# Shaping a nanobody against a MerR-type helix-turn-helix protein

The target comes from an HTH merR-type domain-containing protein of Acrocarpospora pleiomorpha.

Target sequence: MSGAAEVVGWTIEEAAALLDPPMTAEEIRALVLVFALHPTGHRRGGRGRPAPTYDQAELLRAHAAAVTIRAGHPLVPAPRIDPIS

Starting nanobody (VHH): QVQLQESGGGLVQAGGSLRLSCAASGQISSISFMGWFRQAPGKEREFVALILRSTGLTYYADSVQGRFTISRDNAETTVYLQMNSLKPEDTAVYYCAAHPRGVDADDEDSFYWGQGTQVTVSS

Numbering runs sequentially along each chain, without an antibody scheme. All structures and binding effects here are computed rather than measured.

The site centers on a helical stretch of the target, with charged E26, E27 and R29 followed by hydrophobic residues from A30 to V34. In the starting design, binder F33 (CDR1), L50 (CDR2), F111 (CDR3) and framework residues F37 and F47 cover target A30, L33 and V34. CDR2 also meets target E26 and E27, while CDR3 reaches target E26, P39 and P52. Each design is made from the current lead, the best so far.

## 1. R101I

For the R101I variant, the predicted strength of binding grows. The CDR3 arginine forms a salt bridge with target E26, whereas isoleucine makes no lasting contact. The contacts do not explain the gain, but evidently a salt bridge can be dispensable. R101I is carried forward.

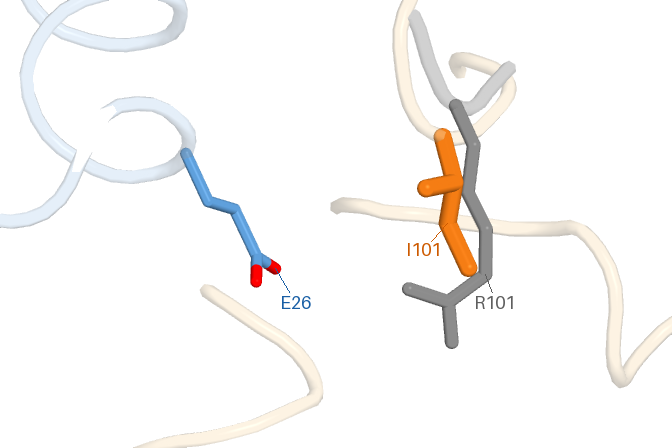
R101I near target E26, with the old side chain gray, the new one orange and target residues blue. In every panel, a dashed line is a polar contact in that particular model; the text counts only contacts that most of the models share.

## 2. S54N and D104F

The S54N/D104F variant is predicted to be a much weaker binder than the current lead. Binder S54 in CDR2 has no stable contact in the lead, but D104 in CDR3 forms a salt bridge with target R29 and rests against target P52. The variant cannot be placed reliably. Losing the charge pair is a plausible cause, though the replacements are not separated.

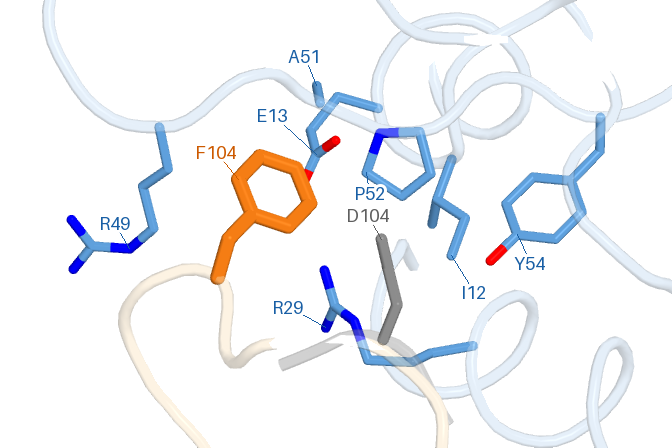
D104F, overlaid on the earlier pose, near target I12, R29, P52 and Y54.

## 3. L52F, Y59E, G102K and D104E

With L52F and Y59E in CDR2 and G102K and D104E in CDR3, modelled binding falls far short of the current lead. In the lead, binder L52 and Y59 both meet target E27, while binder G102 and D104 lie by target R29. No dependable complex emerges for the variant. Glutamate near target E27 and lysine near target R29 could each be repelled, but no single replacement can be blamed.

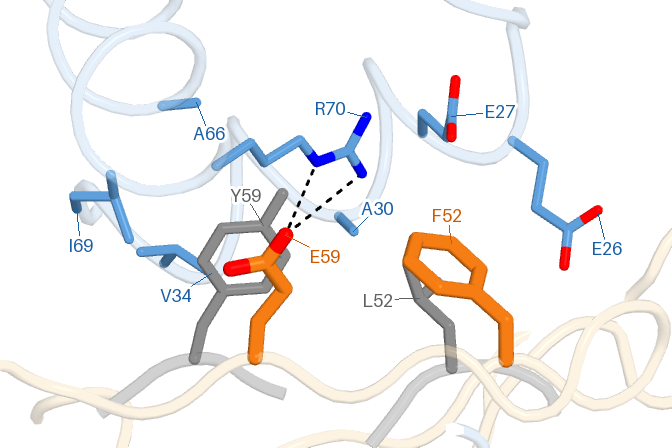
Y59E and L52F with target E26, E27, V34 and I69.

## 4. A105G and D106N

The predicted affinity of the A105G/D106N variant comes out far ahead of the current lead. In CDR3, A105 only grazes target R29 and L33, and glycine holds no persistent contact here. Binder residue 106 moves from target P39 to L33. Removing a methyl group may let the loop settle better against the helix, although this design cannot divide the credit. Both replacements are kept.

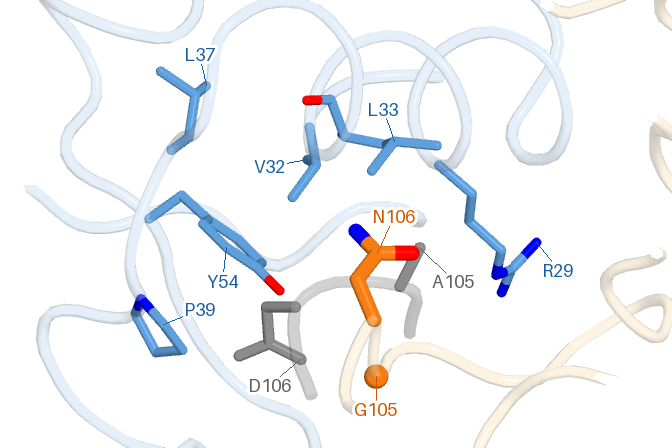
D106N and A105G among target R29, V32, L33 and P39.

## 5. L50F

In the modelled complex, the L50F variant binds far less favorably than the current lead. This CDR2 leucine fits against target A30 and V34, and with phenylalanine no convincing binding arrangement is found. Both side chains are hydrophobic, so the likely problem is shape: a rigid ring may not fit this close to the helix.

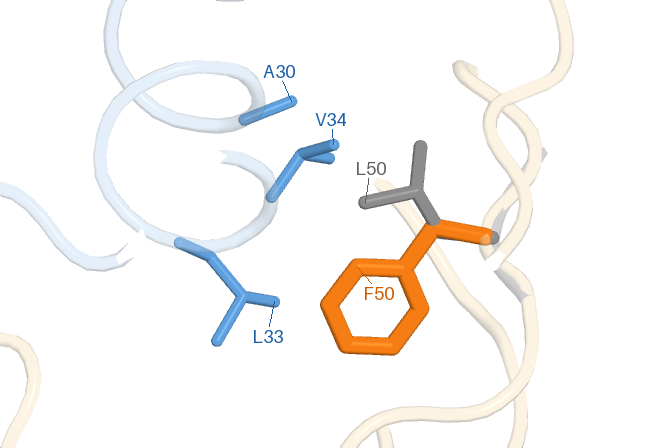
L50F, superimposed on the earlier pose, beside target A30, L33 and V34.

## 6. L57I and I101P

Relative to the current lead, L57I with I101P makes the predicted interaction weaker. Either side chain at CDR2 position 57 lies against target R70. In CDR3, I101 now rests on target E26, which proline only brushes. The reduced contact or proline's constrained backbone could be responsible, but neither replacement is tested alone.

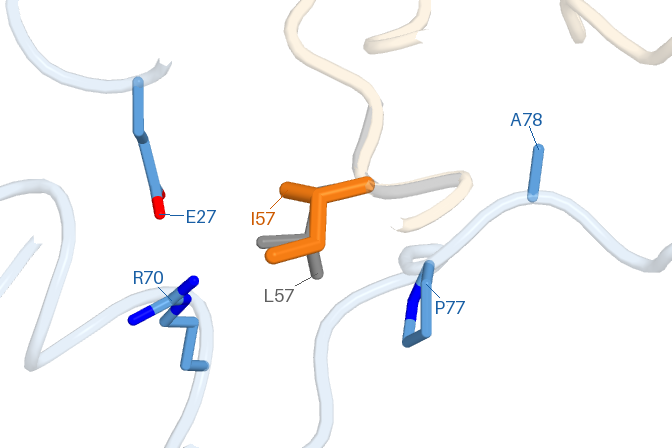
L57I near target E27 and R70, with the old binder laid onto the new pose.

## 7. S32G, L57I, H99V and S110K

With S32G, L57I, H99V and S110K together, the computed strength of binding grows. S32G in CDR1 gives up a hydrogen bond to target E26, and binder I57 only skims target E27 and R70. CDR3 positions 99 and 110 have no regular contact before or after.

Other contacts rearrange. Binder L50 gains target L33, the binder G102 backbone hydrogen-bonds to target R29, and binder D104 trades contact with target P52 for a hydrogen bond to target Y54. Binder N106 and F111 leave target L33. The benefit may therefore be indirect, through a reseated CDR3. All four replacements enter the current lead.

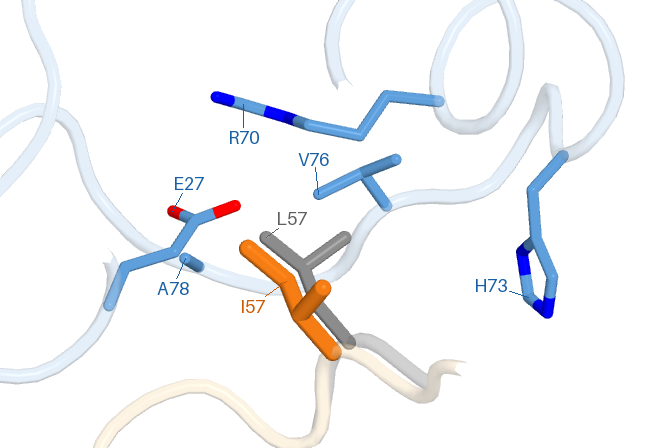
L57I with target E27, R70 and H73.

## 8. F33W and G102H

The F33W/G102H variant is expected to be a much weaker binder than the current lead. Binder F33 lies across target R29, A30 and L33, and the binder G102 backbone hydrogen-bonds to target E26 and R29. With both enlarged, the nanobody's placement becomes uncertain. Crowding at either position is a reasonable explanation.

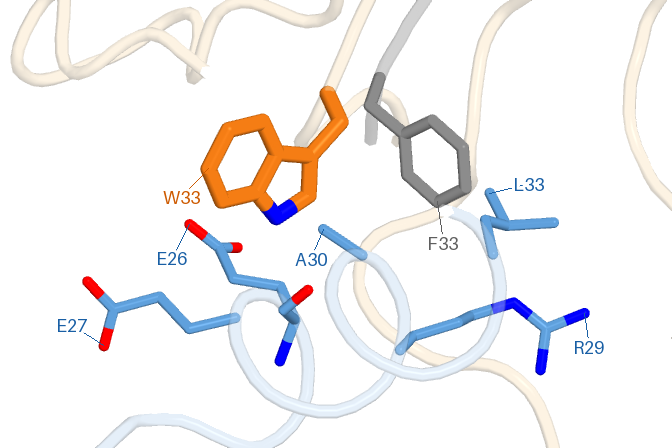
F33W beside target R29, A30 and L33.

## 9. L50M and L52N

Predicted binding of the L50M/L52N variant underperforms the current lead by a wide margin. In CDR2, L50 covers target A30, L33 and V34, while L52 leans on target E27. The variant gives no trustworthy structure. Methionine is more flexible than leucine and asparagine more polar, so either might loosen the packing.

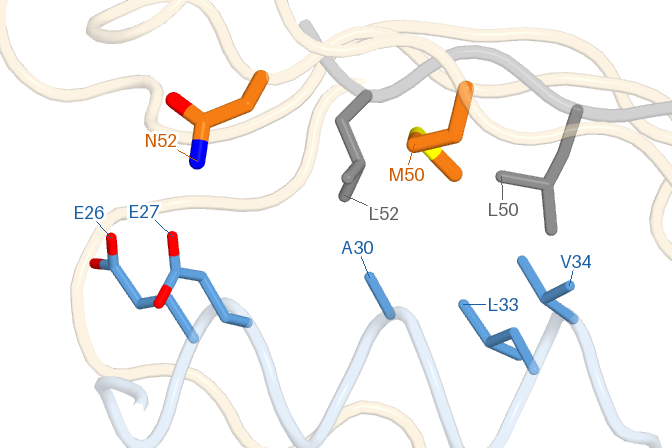
L50M and L52N with target E27, A30, L33 and V34.

## 10. F33V, Y59A, I101V and N106S

The computed affinity of the F33V/Y59A/I101V/N106S variant comes out far behind the current lead. Every replacement shortens a contacting side chain. Binder Y59, for example, hydrogen-bonds to target E27 and spreads over target L31, V34, A66 and I69, which alanine cannot do. No clear binding mode remains, possibly because packing is lost across all three CDRs.

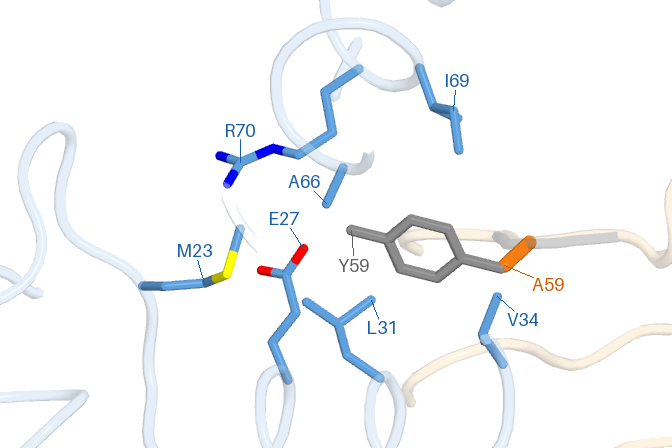
Y59A, placed on the earlier pose, among target E27, L31, V34, A66 and I69.

## 11. N106D

In the modelled complex, the N106D variant binds about as favorably as the current lead. Asparagine touches target V32 and donates a hydrogen bond to the backbone of target L37. Aspartate keeps V32, adds target P39 and hydrogen-bonds to target Y54 instead, apparently an even exchange. This hints that A105G mattered more in design 4, although the background has since changed. The lead keeps N106.

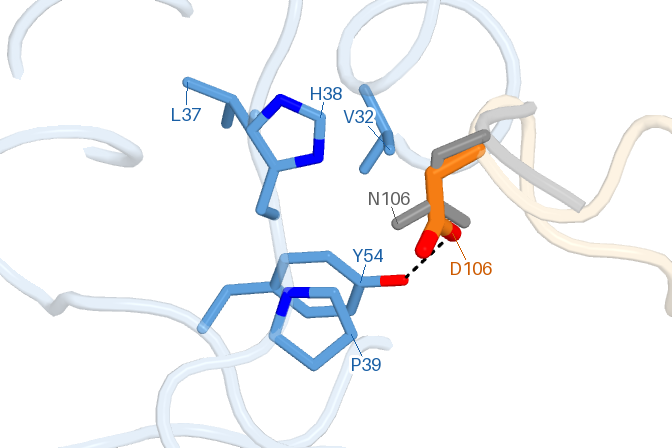
N106D near target V32, L37, P39 and Y54.

## 12. G32N, I101P, G102L and V103W

Relative to the current lead, G32N, I101P, G102L and V103W make the predicted interaction much weaker. The nanobody shifts. Binder N32 and the backbones of P101 and W103 hydrogen-bond to target R29, the tryptophan reaches target V32 and L33, and CDR2 gains contacts with target E26.

However, binder position 102 loses its backbone bonds to target E26 and R29, and binder D104 loses its packing with target I12, its salt bridge to R29 and its hydrogen bond to Y54. The new contacts seem a poor substitute for this network.

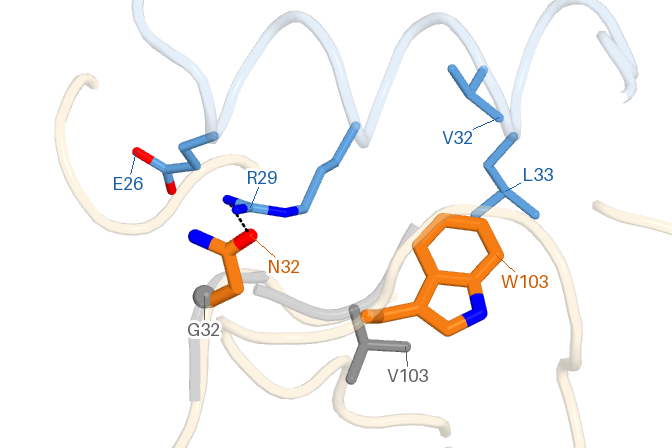
V103W and G32N with target E26, R29, V32 and L33.

## 13. G105Y

For the G105Y variant, the predicted strength of binding shrinks sharply. In the current lead, this CDR3 glycine shares a backbone-to-backbone hydrogen bond with target R29. Tyrosine lies against target L33 instead. Despite some new packing elsewhere, binder L50 loses target L33, binder Y59 loses target I69, and binder G102 loses its bond to target R29. A side chain here probably prevents the loop's close approach.

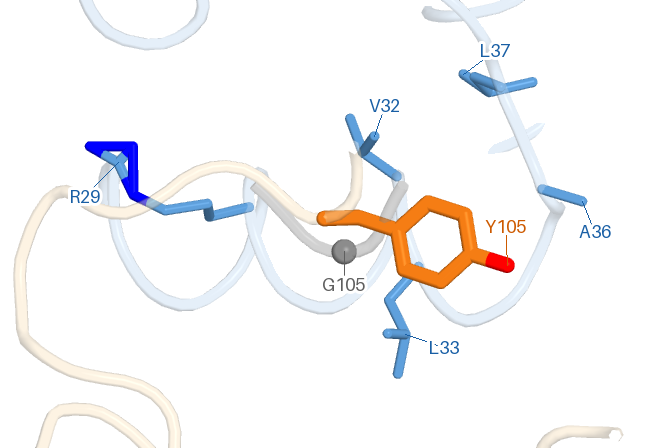
G105Y beside target R29, V32 and L33.

## 14. F33L

The F33L variant is predicted to be a weaker binder than the current lead. The CDR1 phenylalanine spans target R29, A30 and L33, whereas leucine reaches only A30. Binder F111 picks up target L33, apparently without making up the difference. This single replacement suggests that the ring's breadth matters as well as its hydrophobicity.

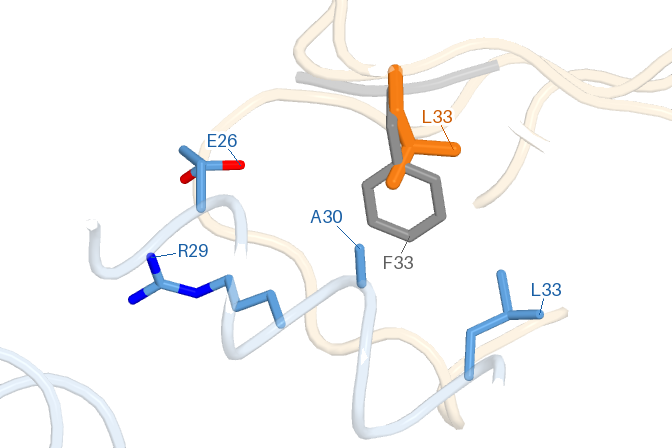
F33L with target R29, A30 and L33.

## 15. F33N, L50K, G102W and G105N

Computed binding of the F33N/L50K/G102W/G105N variant falls far below the current lead. Polar or charged groups replace the binder side chains covering target A30 and L33, and both CDR3 glycines that bond to target R29 acquire side chains. The complex is too uncertain to read. Poorer hydrophobic packing and a crowded loop could both contribute.

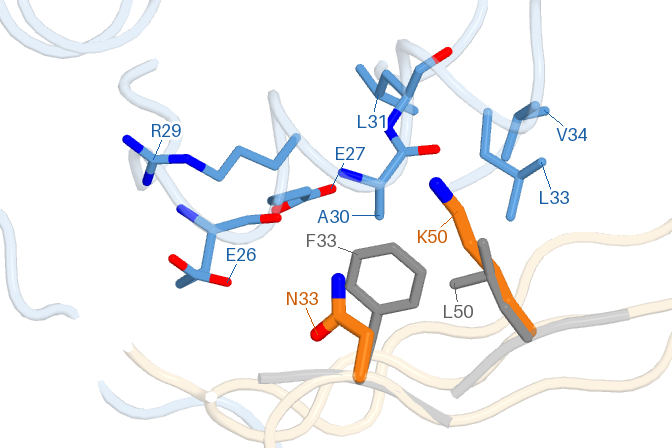
L50K and F33N, overlaid on the earlier pose, near target R29, A30, L33 and V34.

## 16. I57T and Y59T

The predicted affinity of the I57T/Y59T variant comes out far behind the current lead. Binder position 57 loses only faint contacts. At binder position 59, threonine retains target V34 but loses the hydrogen bond to target E27 and the packing with target E27, L31, A66 and I69. Y59T is thus the likelier cause, though not isolated: threonine has a hydroxyl but lacks tyrosine's reach.

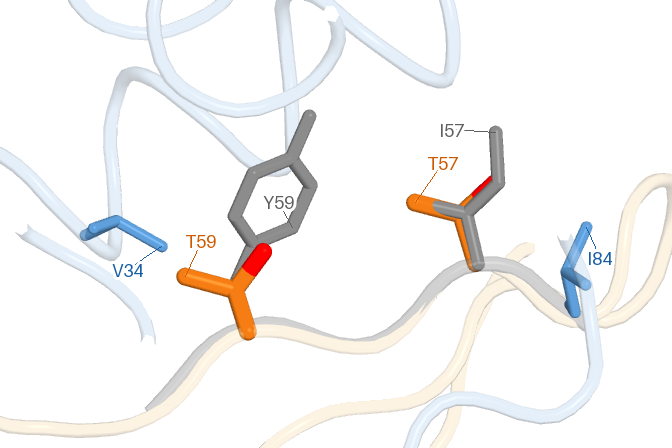
Y59T and I57T with target V34 and I84, the old binder laid onto the new pose.

## 17. G56S and G105H

In the modelled complex, the G56S/G105H variant binds far less favorably than the current lead. CDR2 position 56 has no sustained contact in either form. Binder H105 meets target V32 and L33 and bonds to the target L37 backbone, but glycine's backbone bond to target R29 disappears. Binder D104 also loses target I12 and its salt bridge to R29, and binder L50 loses target L33. As with tyrosine, bulk at 105 appears disruptive, though G56S may contribute.

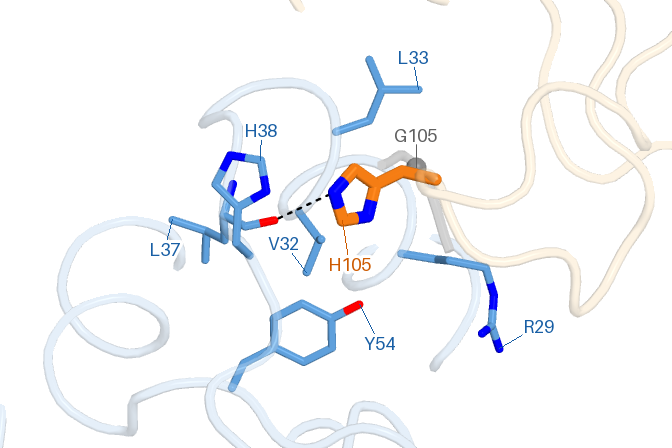
G105H among target R29, V32, L33 and L37.

## 18. F33M and P100N

Relative to the current lead, F33M with P100N makes the predicted interaction much weaker. Methionine lacks the flat ring that covers target R29, A30 and L33. Binder P100 hardly meets target E26, but its rigidity may help shape CDR3. The variant has no well-defined position on the target, leaving both explanations open.

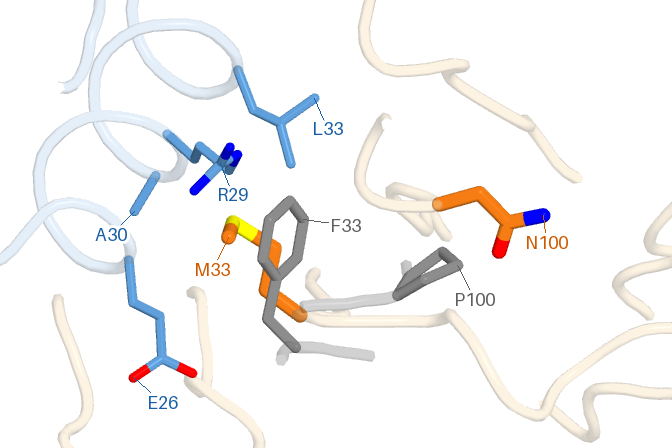
F33M and P100N with target E26, R29, A30 and L33.

## 19. I101E and N106D

For the I101E/N106D variant, the predicted strength of binding holds about level. Binder D106 again meets target V32 and P39 and hydrogen-bonds to target Y54. Binder E101 rests against target E26 as isoleucine does, despite their like charges. Since N106D alone is roughly neutral, position 101 seems not to require a hydrophobic residue. The current lead is unchanged.

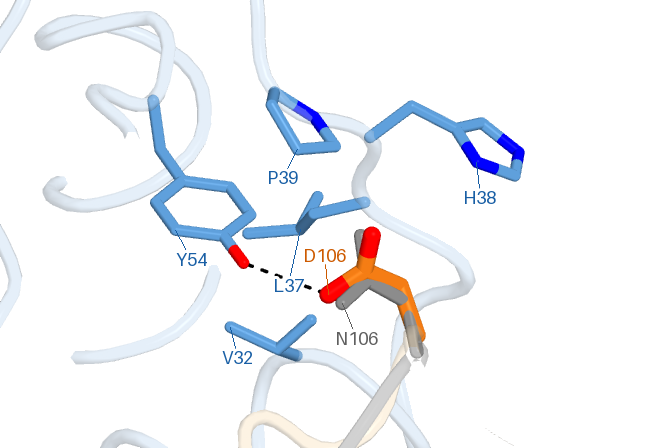
N106D beside target V32, L37, P39 and Y54.

## What this target wants from a binder

Design 7 is the best overall and is predicted to bind far better than the start, with a confidently modelled interface. It carries S32G, L57I, H99V, R101I, A105G, D106N and S110K.

Final sequence: QVQLQESGGGLVQAGGSLRLSCAASGQISSIGFMGWFRQAPGKEREFVALILRSTGITYYADSVQGRFTISRDNAETTVYLQMNSLKPEDTAVYYCAAVPIGVDGNDEDKFYWGQGTQVTVSS

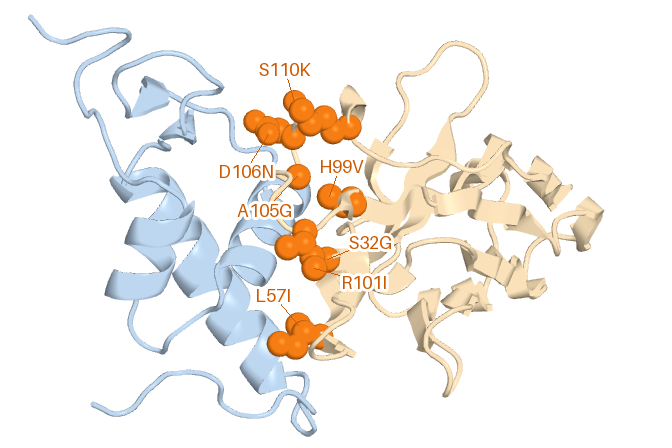
The final complex, with the target pale blue, the binder pale orange and side chains that differ from the start as orange spheres.

The predictions favor a closely fitted hydrophobic cover over target A30, L33 and V34: phenylalanine at binder position 33 and leucine at 50, supported by framework F37 and F47. Shape matters, since both F33L and L50F weaken predicted binding. They also favor keeping binder L52 against target E27, and binder Y59 linking that glutamate to the nearby hydrophobic surface, although this evidence comes from combined replacements.

In CDR3, the predictions favor a loop whose backbone can approach target E26 and R29, with glycine at binder positions 102 and 105 and aspartate at 104 pairing with target R29 and Y54. Of these, only 105 is tested alone. Binder position 106 accepts asparagine or aspartate, and 101 prefers isoleucine to arginine while apparently tolerating glutamate.

The changes to avoid, on these predictions, are bulk at the two CDR3 glycines, loss of the rings at 33 and 59, an aromatic ring at 50, and probably proline at 101. Added contacts offer little when they come at the expense of the network around target R29.